# Mutating a nanobody against an Elizabethkingia NIPSNAP protein

The starting design was a 117-residue nanobody (VHH) sitting across a helix, a strand and the adjoining loop of a NIPSNAP family protein from Elizabethkingia. All structures and binding outcomes here were computed, and none were measured.

Target: MVTEIIIYKLKENTEDIYWDAFIKKSLPAMKEWGINILNFGFSIENPLIFHLIRSFKSLEDRKRTLEEFYSSDEWRMGARTDIIESIESSKTTVFED

Starting binder: EVQLVESGGGLVQPGGSLRLSCVGSGRTSGIYSMGWYRQAPGQEPEFLARITVNDNTDYADSVKGRFTISRDLAKSTVYLQMDYLKPEDTAVYYCNALLYRRGEEAWGQGTQVTVSS

Predicted structure:
């Protein structure tokens, strides 16, 4: 099993737009696609820092699943624009349990 | 900038049930957990239950097994299902939200629950 931690730094004043898109569109879509979400939220000390923690069966499972999800209409016609336009930078780490 | 409004309080007989609701509005992206407290006259406020945006829950021992907290993130709403109510549960029930800023929180104005024959 592999764990993925994503840390987003959001642009100033985008946290409400980001949260709305994430909760109403991204989160339901990821669940529908069978993506296992372990945790998410803003940093308690900084509301512009958002984390998303997911797990996958393997590195190959992660690659395939994310390619399919991010190519999907549920993502591209759903939350993509609001999510991507809110993000200033991102860091991702993936590790094996 | 976060406002909380409770509803669902009232008069109920011992052994009865009530469901409280608390709706958040304003900058609800700032909320990382919501919870319930109660206060009877002349008493300190008592923590009851709390739920995070990730559905992690915590309950006071005094209400475990009788009270259930739940939420709807899209509606910024938290619920408290209260079963097997006792006269000792009579109090004003307050909704609380903890904000993504250390030490910041929001409170509702409260809703009265009275358990009496």
């Amino acid at each position: 099993m592999v764990t993925e931690i994503i840390i987003y730094k959001l642009k100033e004043n985008t946290e409400d737009i980001y949260w709305d898109a994430f909760i109403k569109k991204s989160l339901p879509a990821m669940k529908e696609w069978g993506i296992n979400i372990l945790n998410f939220g803003f940093s308690i000390e900084n509301p512009l820092i958002f984390h998303l923690i997911r797990s996958f069966k393997s590195l190959e499972d992660r690659k395939r699943t994310l390619e399919e999800f991010y190519s999907s209409d549920e993502w591209r016609m759903g939350a993509r624009t609001d999510i991507i336009e809110s993000i200033e930078s991102s860091k991702t780490t993936v590790f094996e349990d | 900038e976060v406002q909380l409004v409770e509803s669902g309080g009232g008069l109920v007989q011992p052994g009865g049930s009530l469901r409280l609701s608390c709706v958040g509005s304003g900058r609800t992206s700032g909320i990382y957990s919501m919870g319930w407290y109660r206060q009877a006259p002349g008493q300190e406020p008592e923590f009851l239950a709390r739920i995070t945006v990730n559905d992690n829950t915590d309950y006071a021992d005094s209400v475990k097994g009788r009270f259930t907290i739940s939420r709807d993130l899209a509606k910024s709403t938290v619920y408290l299902q209260m079963d097997y109510l006792k006269p000792e549960d009579t109090a004003v029930y307050y909704c609380n939200a903890l904000l993504y800023r250390r030490g910041e929180e929001a409170w509702g104005q409260g809703t009265q629950v009275t358990v009496s024959s």

Numbering is sequential along each chain, with no antibody scheme. In CDR1, R27 and S29 met the target helix around E15, D16 and W19. In CDR2, V53 and N54 lay against target F40, as did framework L73. Binder Y32, Y100 and R102 covered target F42 to E45. Each mutant was made from the best design so far, called the template, and compared with it.

## 1. R27->N, Y100->F, R102->Y

Binder R27 formed salt bridges with target E15 and D16. In CDR3, Y100 hydrogen-bonded to the target F42 backbone and rested on F42, S43 and I44, while R102 lay against target E45.

This mutant was predicted to bind far less tightly than the template. No reliable pose emerged. Lost charge pairing was a plausible cause, but the mutations could not be separated.

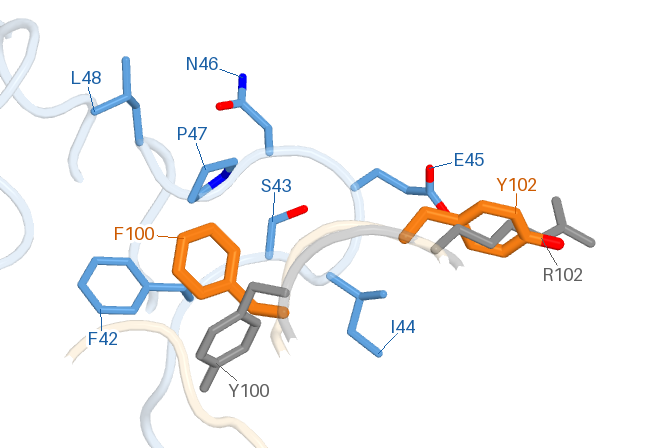
Y100->F and R102->Y are overlaid on the template's pose near target F42 to L48, with old side chains gray, new ones orange and target residues blue. The close-ups each come from a single predicted structure, whose polar contacts are dashed; some don't hold up in repeat predictions, and the text doesn't count them.

## 2. Y32->W

Y32, in CDR1, leaned on target I44. The mutation was predicted to leave binding about unchanged, so the template stayed. Tryptophan met the same residue, and its larger ring apparently added nothing useful.

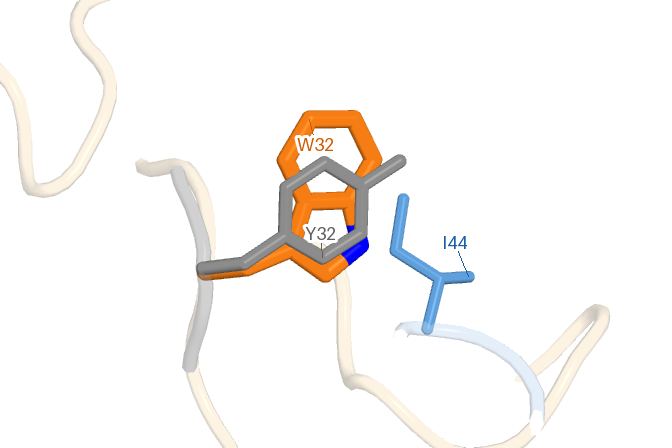
Y32->W is shown beside target I44.

## 3. N54->T

Binder N54 nestled against target N39 and F40, hydrogen-bonding to N39 and the F40 backbone. With threonine, modelled binding worsened sharply, and the pose became uncertain. The shorter, branched side chain probably could not reproduce the amide's hydrogen bonds to the strand.

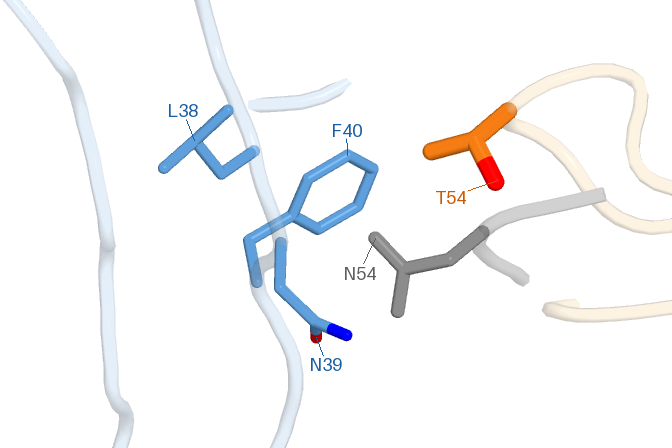
N54->T is shown with target L38, N39 and F40.

## 4. R27->N, Y32->F, Y100->V

Binder R27 paired with target E15 and D16, Y32 touched target I44, and Y100 covered target F42 to I44. This mutant ranked far below the template in predicted binding and could not be placed with confidence. It shared R27->N with mutant 1, although losing the ring at position 100 could also have mattered.

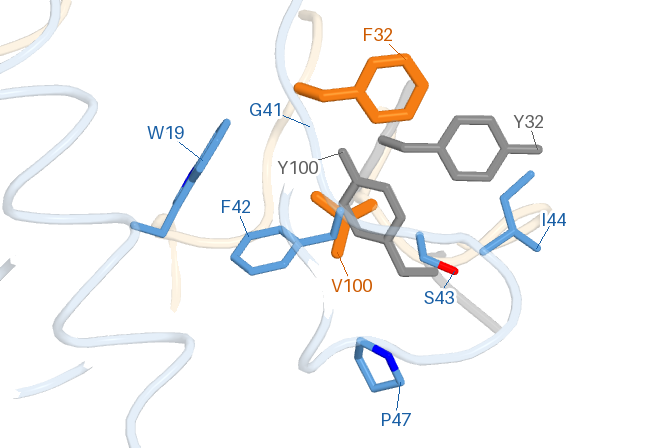
Y100->V and Y32->F appear with target W19, F42, I44 and their neighbours.

## 5. R102->Y

Binder R102 lay against E45 in the target loop. The mutant roughly kept its predicted affinity and was not adopted. Tyrosine only grazed target I44, so the E45 contact looked dispensable, pointing to the other mutations as the likelier trouble in mutant 1.

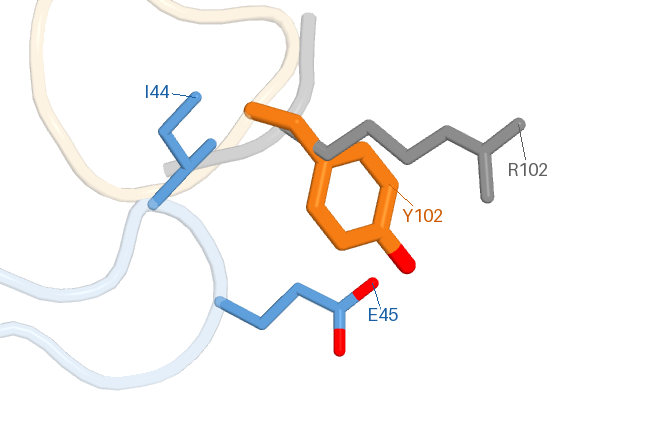
R102->Y is shown near target I44 and E45.

## 6. V53->Q, N54->F, R101->I

Binder V53 sat against target W19 and F40, N54 hydrogen-bonded to the target strand, and R101 brushed target I44. Introducing these mutations greatly lowered computed binding and left no dependable pose. Phenylalanine cannot supply an amide's hydrogen bonds, and polar glutamine may have suited the aromatic patch poorly.

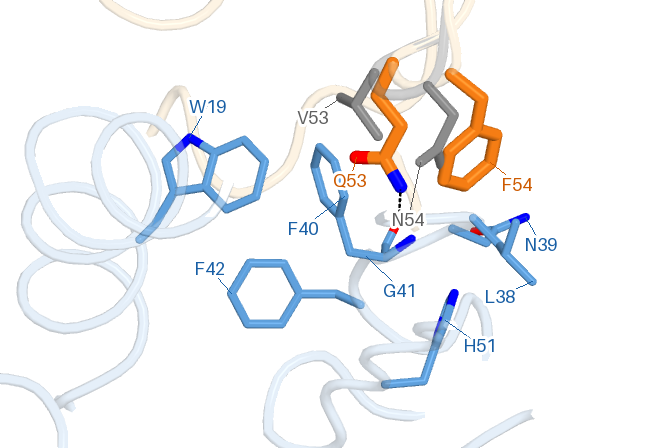
N54->F and V53->Q appear with target W19, L38 to F42, and H51.

## 7. T28->P

T28, in CDR1, made only glancing contact with target W19. The mutant was predicted to bind more tightly and became the template. Proline touched W19 just as lightly, so contacts did not explain the gain. Its restricted backbone may have steadied the loop between binder R27 and S29.

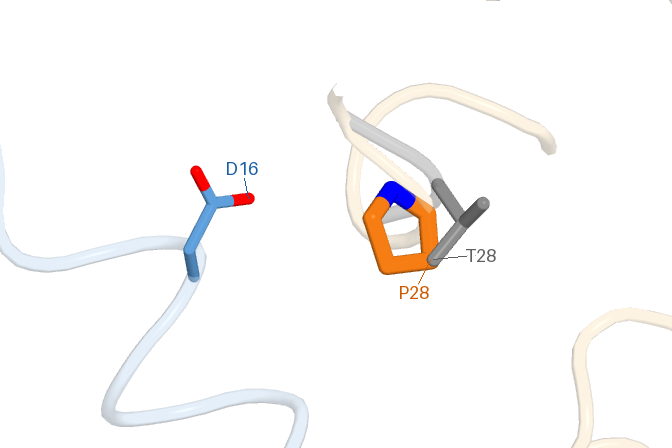
T28->P is shown near target D16.

## 8. P28->R, Y100->V, R101->K

Binder P28 and R101 skimmed target W19 and I44, respectively, while Y100 engaged target F42 and I44. These mutations were predicted to weaken binding severely, with no trustworthy pose. Removing both the helpful proline and the aromatic ring was a likely reason.

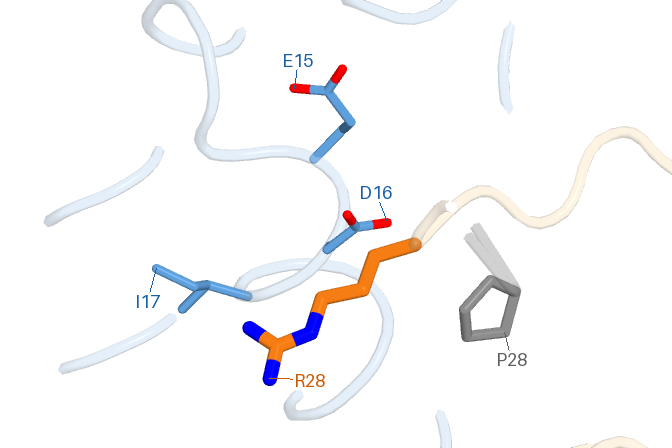
P28->R is overlaid on the template's pose near target E15, D16 and I17.

## 9. Y32->M, Y100->F, R102->K

Binder Y32 and Y100 both rested on target I44, which R102 only brushed. Y100 also contacted target F42 and hydrogen-bonded to its backbone.

Modelled binding worsened. Binder M32 still reached target I44, but F100 kept only its packing against target F42, and K102 had no stable contact. Binder N54 also lost its packing against target F40, suggesting a looser fit beyond the mutated sites.

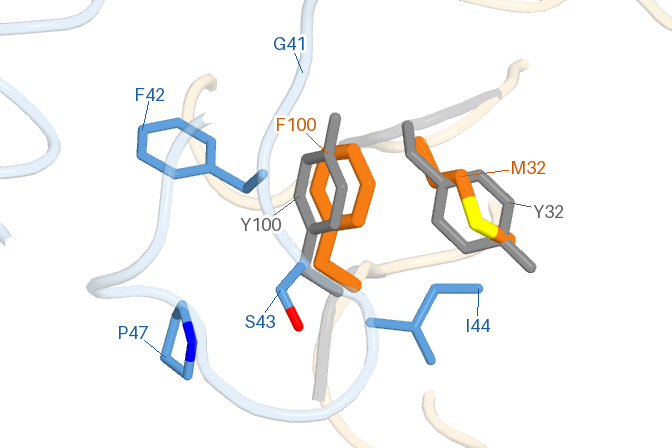
Y100->F and Y32->M appear with target G41 to I44 and P47.

## 10. Y32->L, Y100->H, R101->N

Binder Y32 and, faintly, R101 touched target I44, while Y100 spanned target F42 and I44. The prediction placed this mutant far below the template.

The pose shifted. Binder H100 lay against target I44 and P47, having left F42, and L32 and N101 made only marginal contact. The smaller, more polar histidine may have held the aromatic patch poorly.

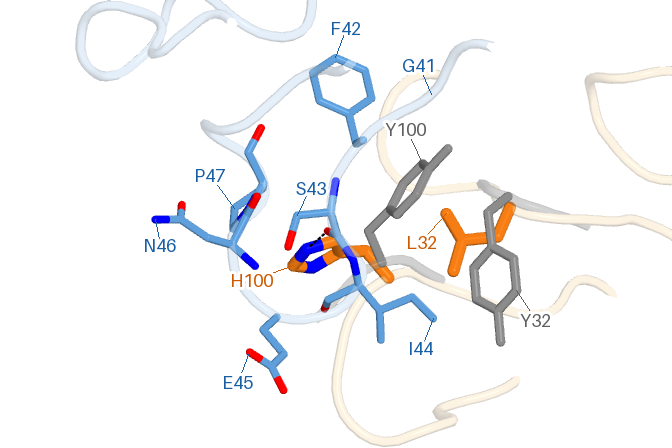
Y100->H and Y32->L are shown along target G41 to P47.

## 11. G30->L, L99->F, Y100->W

G30 in CDR1 and L99 in CDR3 had no lasting target contact. Binder Y100 rested on target F42 and I44, with its hydrogen bond to the F42 backbone.

The mutant gained a great deal of predicted affinity and became the template. Binder W100 lay against target W19, G41 and F42, while L30 and F99 still made no stable contact. The backbone hydrogen bond disappeared, as did the packing of binder Y32 on target I44 and binder L73 on target F40.

The broad indole probably outweighed those losses by bridging helix and strand. It was never tested alone, though, and the other mutations may have shaped the loops.

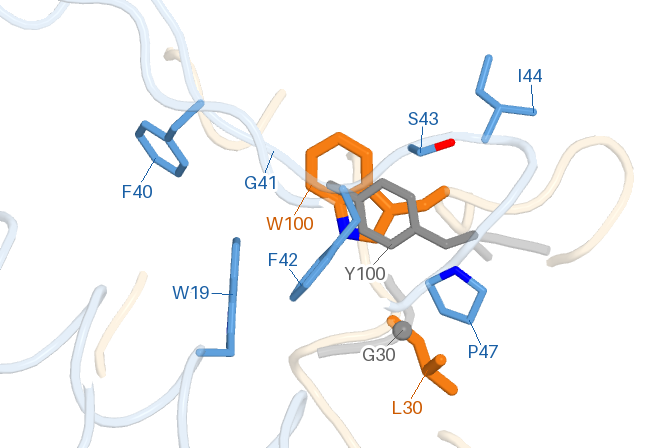
Y100->W and G30->L appear with target W19, F40 to I44, and P47.

## 12. S29->Y, R101->N, R102->N

Binder S29 hydrogen-bonded to target D16 and fitted against D16 and W19. Both arginines merely grazed target I44. This mutant was expected to bind far less tightly, and its pose was unresolved. Losing serine's close polar fit seemed the likeliest cause, though the arginines' charge could have counted too.

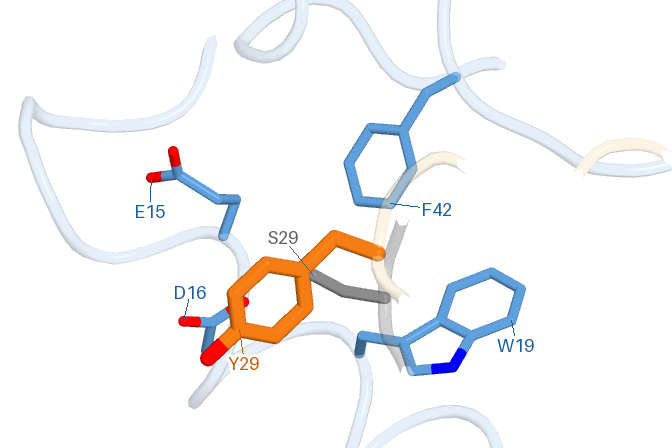
S29->Y is overlaid on the template's pose near target E15, D16, W19 and F42.

## 13. S29->G, N54->D, R102->S

Binder S29 hydrogen-bonded to the target helix and N54 to the strand, while R102 skimmed target I44. The combination was predicted to weaken binding greatly and gave no reliable pose. Glycine lacks serine's hydroxyl, and aspartate lacks asparagine's donor group, so both polar anchors may have failed.

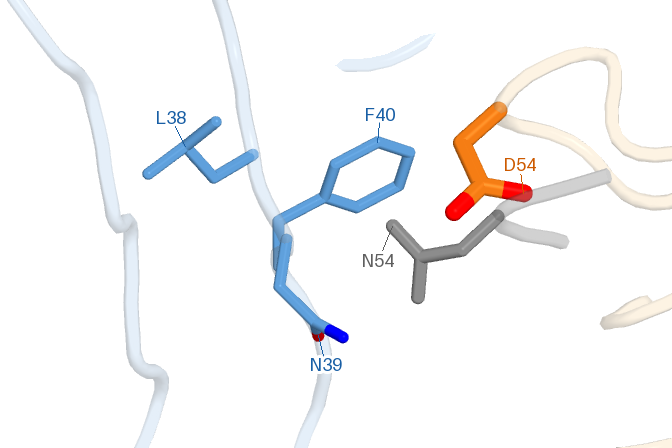
N54->D is shown with target L38, N39 and F40.

## 14. S29->M, V53->P, N54->Y

Binder S29 met target D16 and W19, V53 met target W19 and F40, and N54 met target N39 and F40. Computed binding fell steeply, with no convincing placement. Bulkier residues probably disrupted the same polar anchors, and proline may have distorted CDR2.

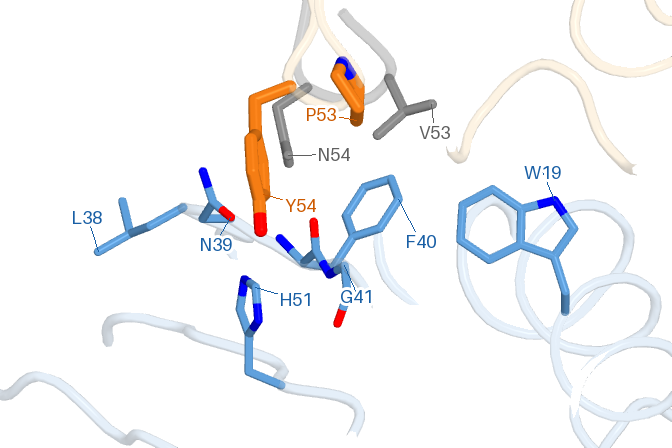
N54->Y and V53->P are overlaid on the template's pose near target W19, L38 to G41, and H51.

## 15. D58->E

D58, in CDR2, had no persistent target contact. The mutant ranked alongside the template in predicted binding and was not kept. Glutamate preserved the charge and also stayed off the target, consistent with a neutral swap.

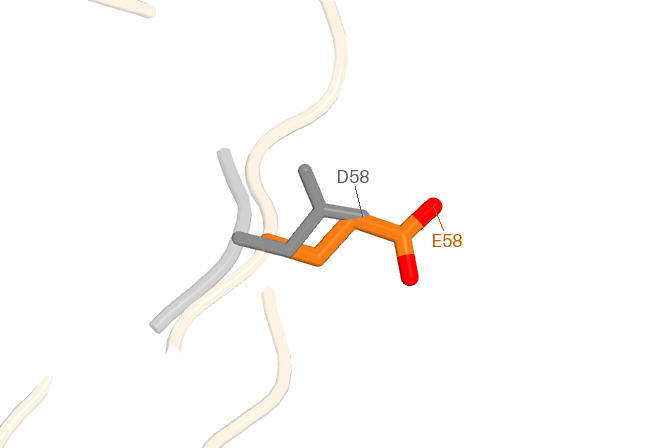
D58->E is shown with no target residue close enough to draw.

## 16. Y32->N, D58->E, L98->E

In this template, binder Y32, D58 and CDR3 residue L98 all lacked stable target contacts. The mutant gained predicted affinity, and all its mutations were kept. The new residues made no steady contact either, leaving the gain unexplained. Since D58->E alone had been neutral, the other mutations or the combination probably mattered.

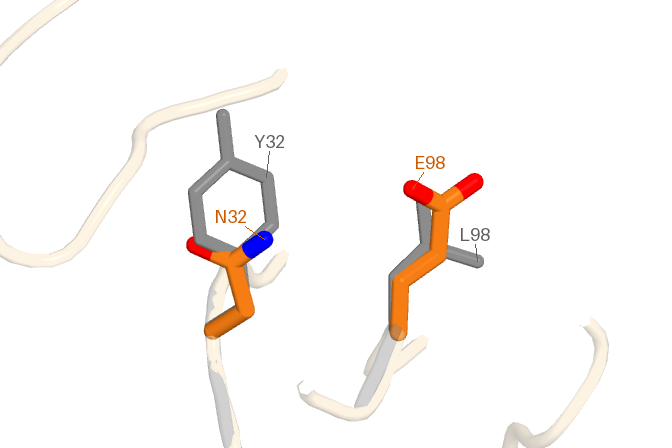
Y32->N and L98->E are shown with no target residue close enough to draw.

## The final design and what the target favors

Mutant 16 was the best overall, with far better predicted binding than the start and a confidently modelled interface. It carried T28->P, G30->L, Y32->N, D58->E, L98->E, L99->F and Y100->W.

Final binder: EVQLVESGGGLVQPGGSLRLSCVGSGRPSLINSMGWYRQAPGQEPEFLARITVNDNTEYADSVKGRFTISRDLAKSTVYLQMDYLKPEDTAVYYCNAEFWRRGEEAWGQGTQVTVSS

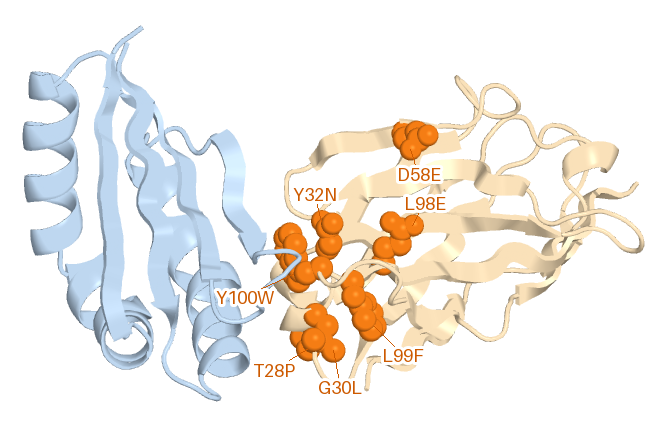
The final complex shows the target in pale blue and the binder in pale orange, with mutated side chains as orange spheres.

The predictions favored hydrophobic cover for the target's helix and strand: a large aromatic at binder position 100 against target W19, G41 and F42, compact V53 against target W19 and F40, and L73 against target I23. Packing on target I44 and E45 was dispensable.

Around that core, they favored binder N54's amide for target N39 and the F40 backbone, S29's small hydroxyl side chain for target D16, and R27's positive charge for target E15 and D16. Of these, only N54 was tested alone. Proline at binder position 28 also helped without adding contacts.

The predictions argued against smaller side chains at binder position 100 and against replacing R27, S29, V53 or N54, since every mutant that included such a change fared worse.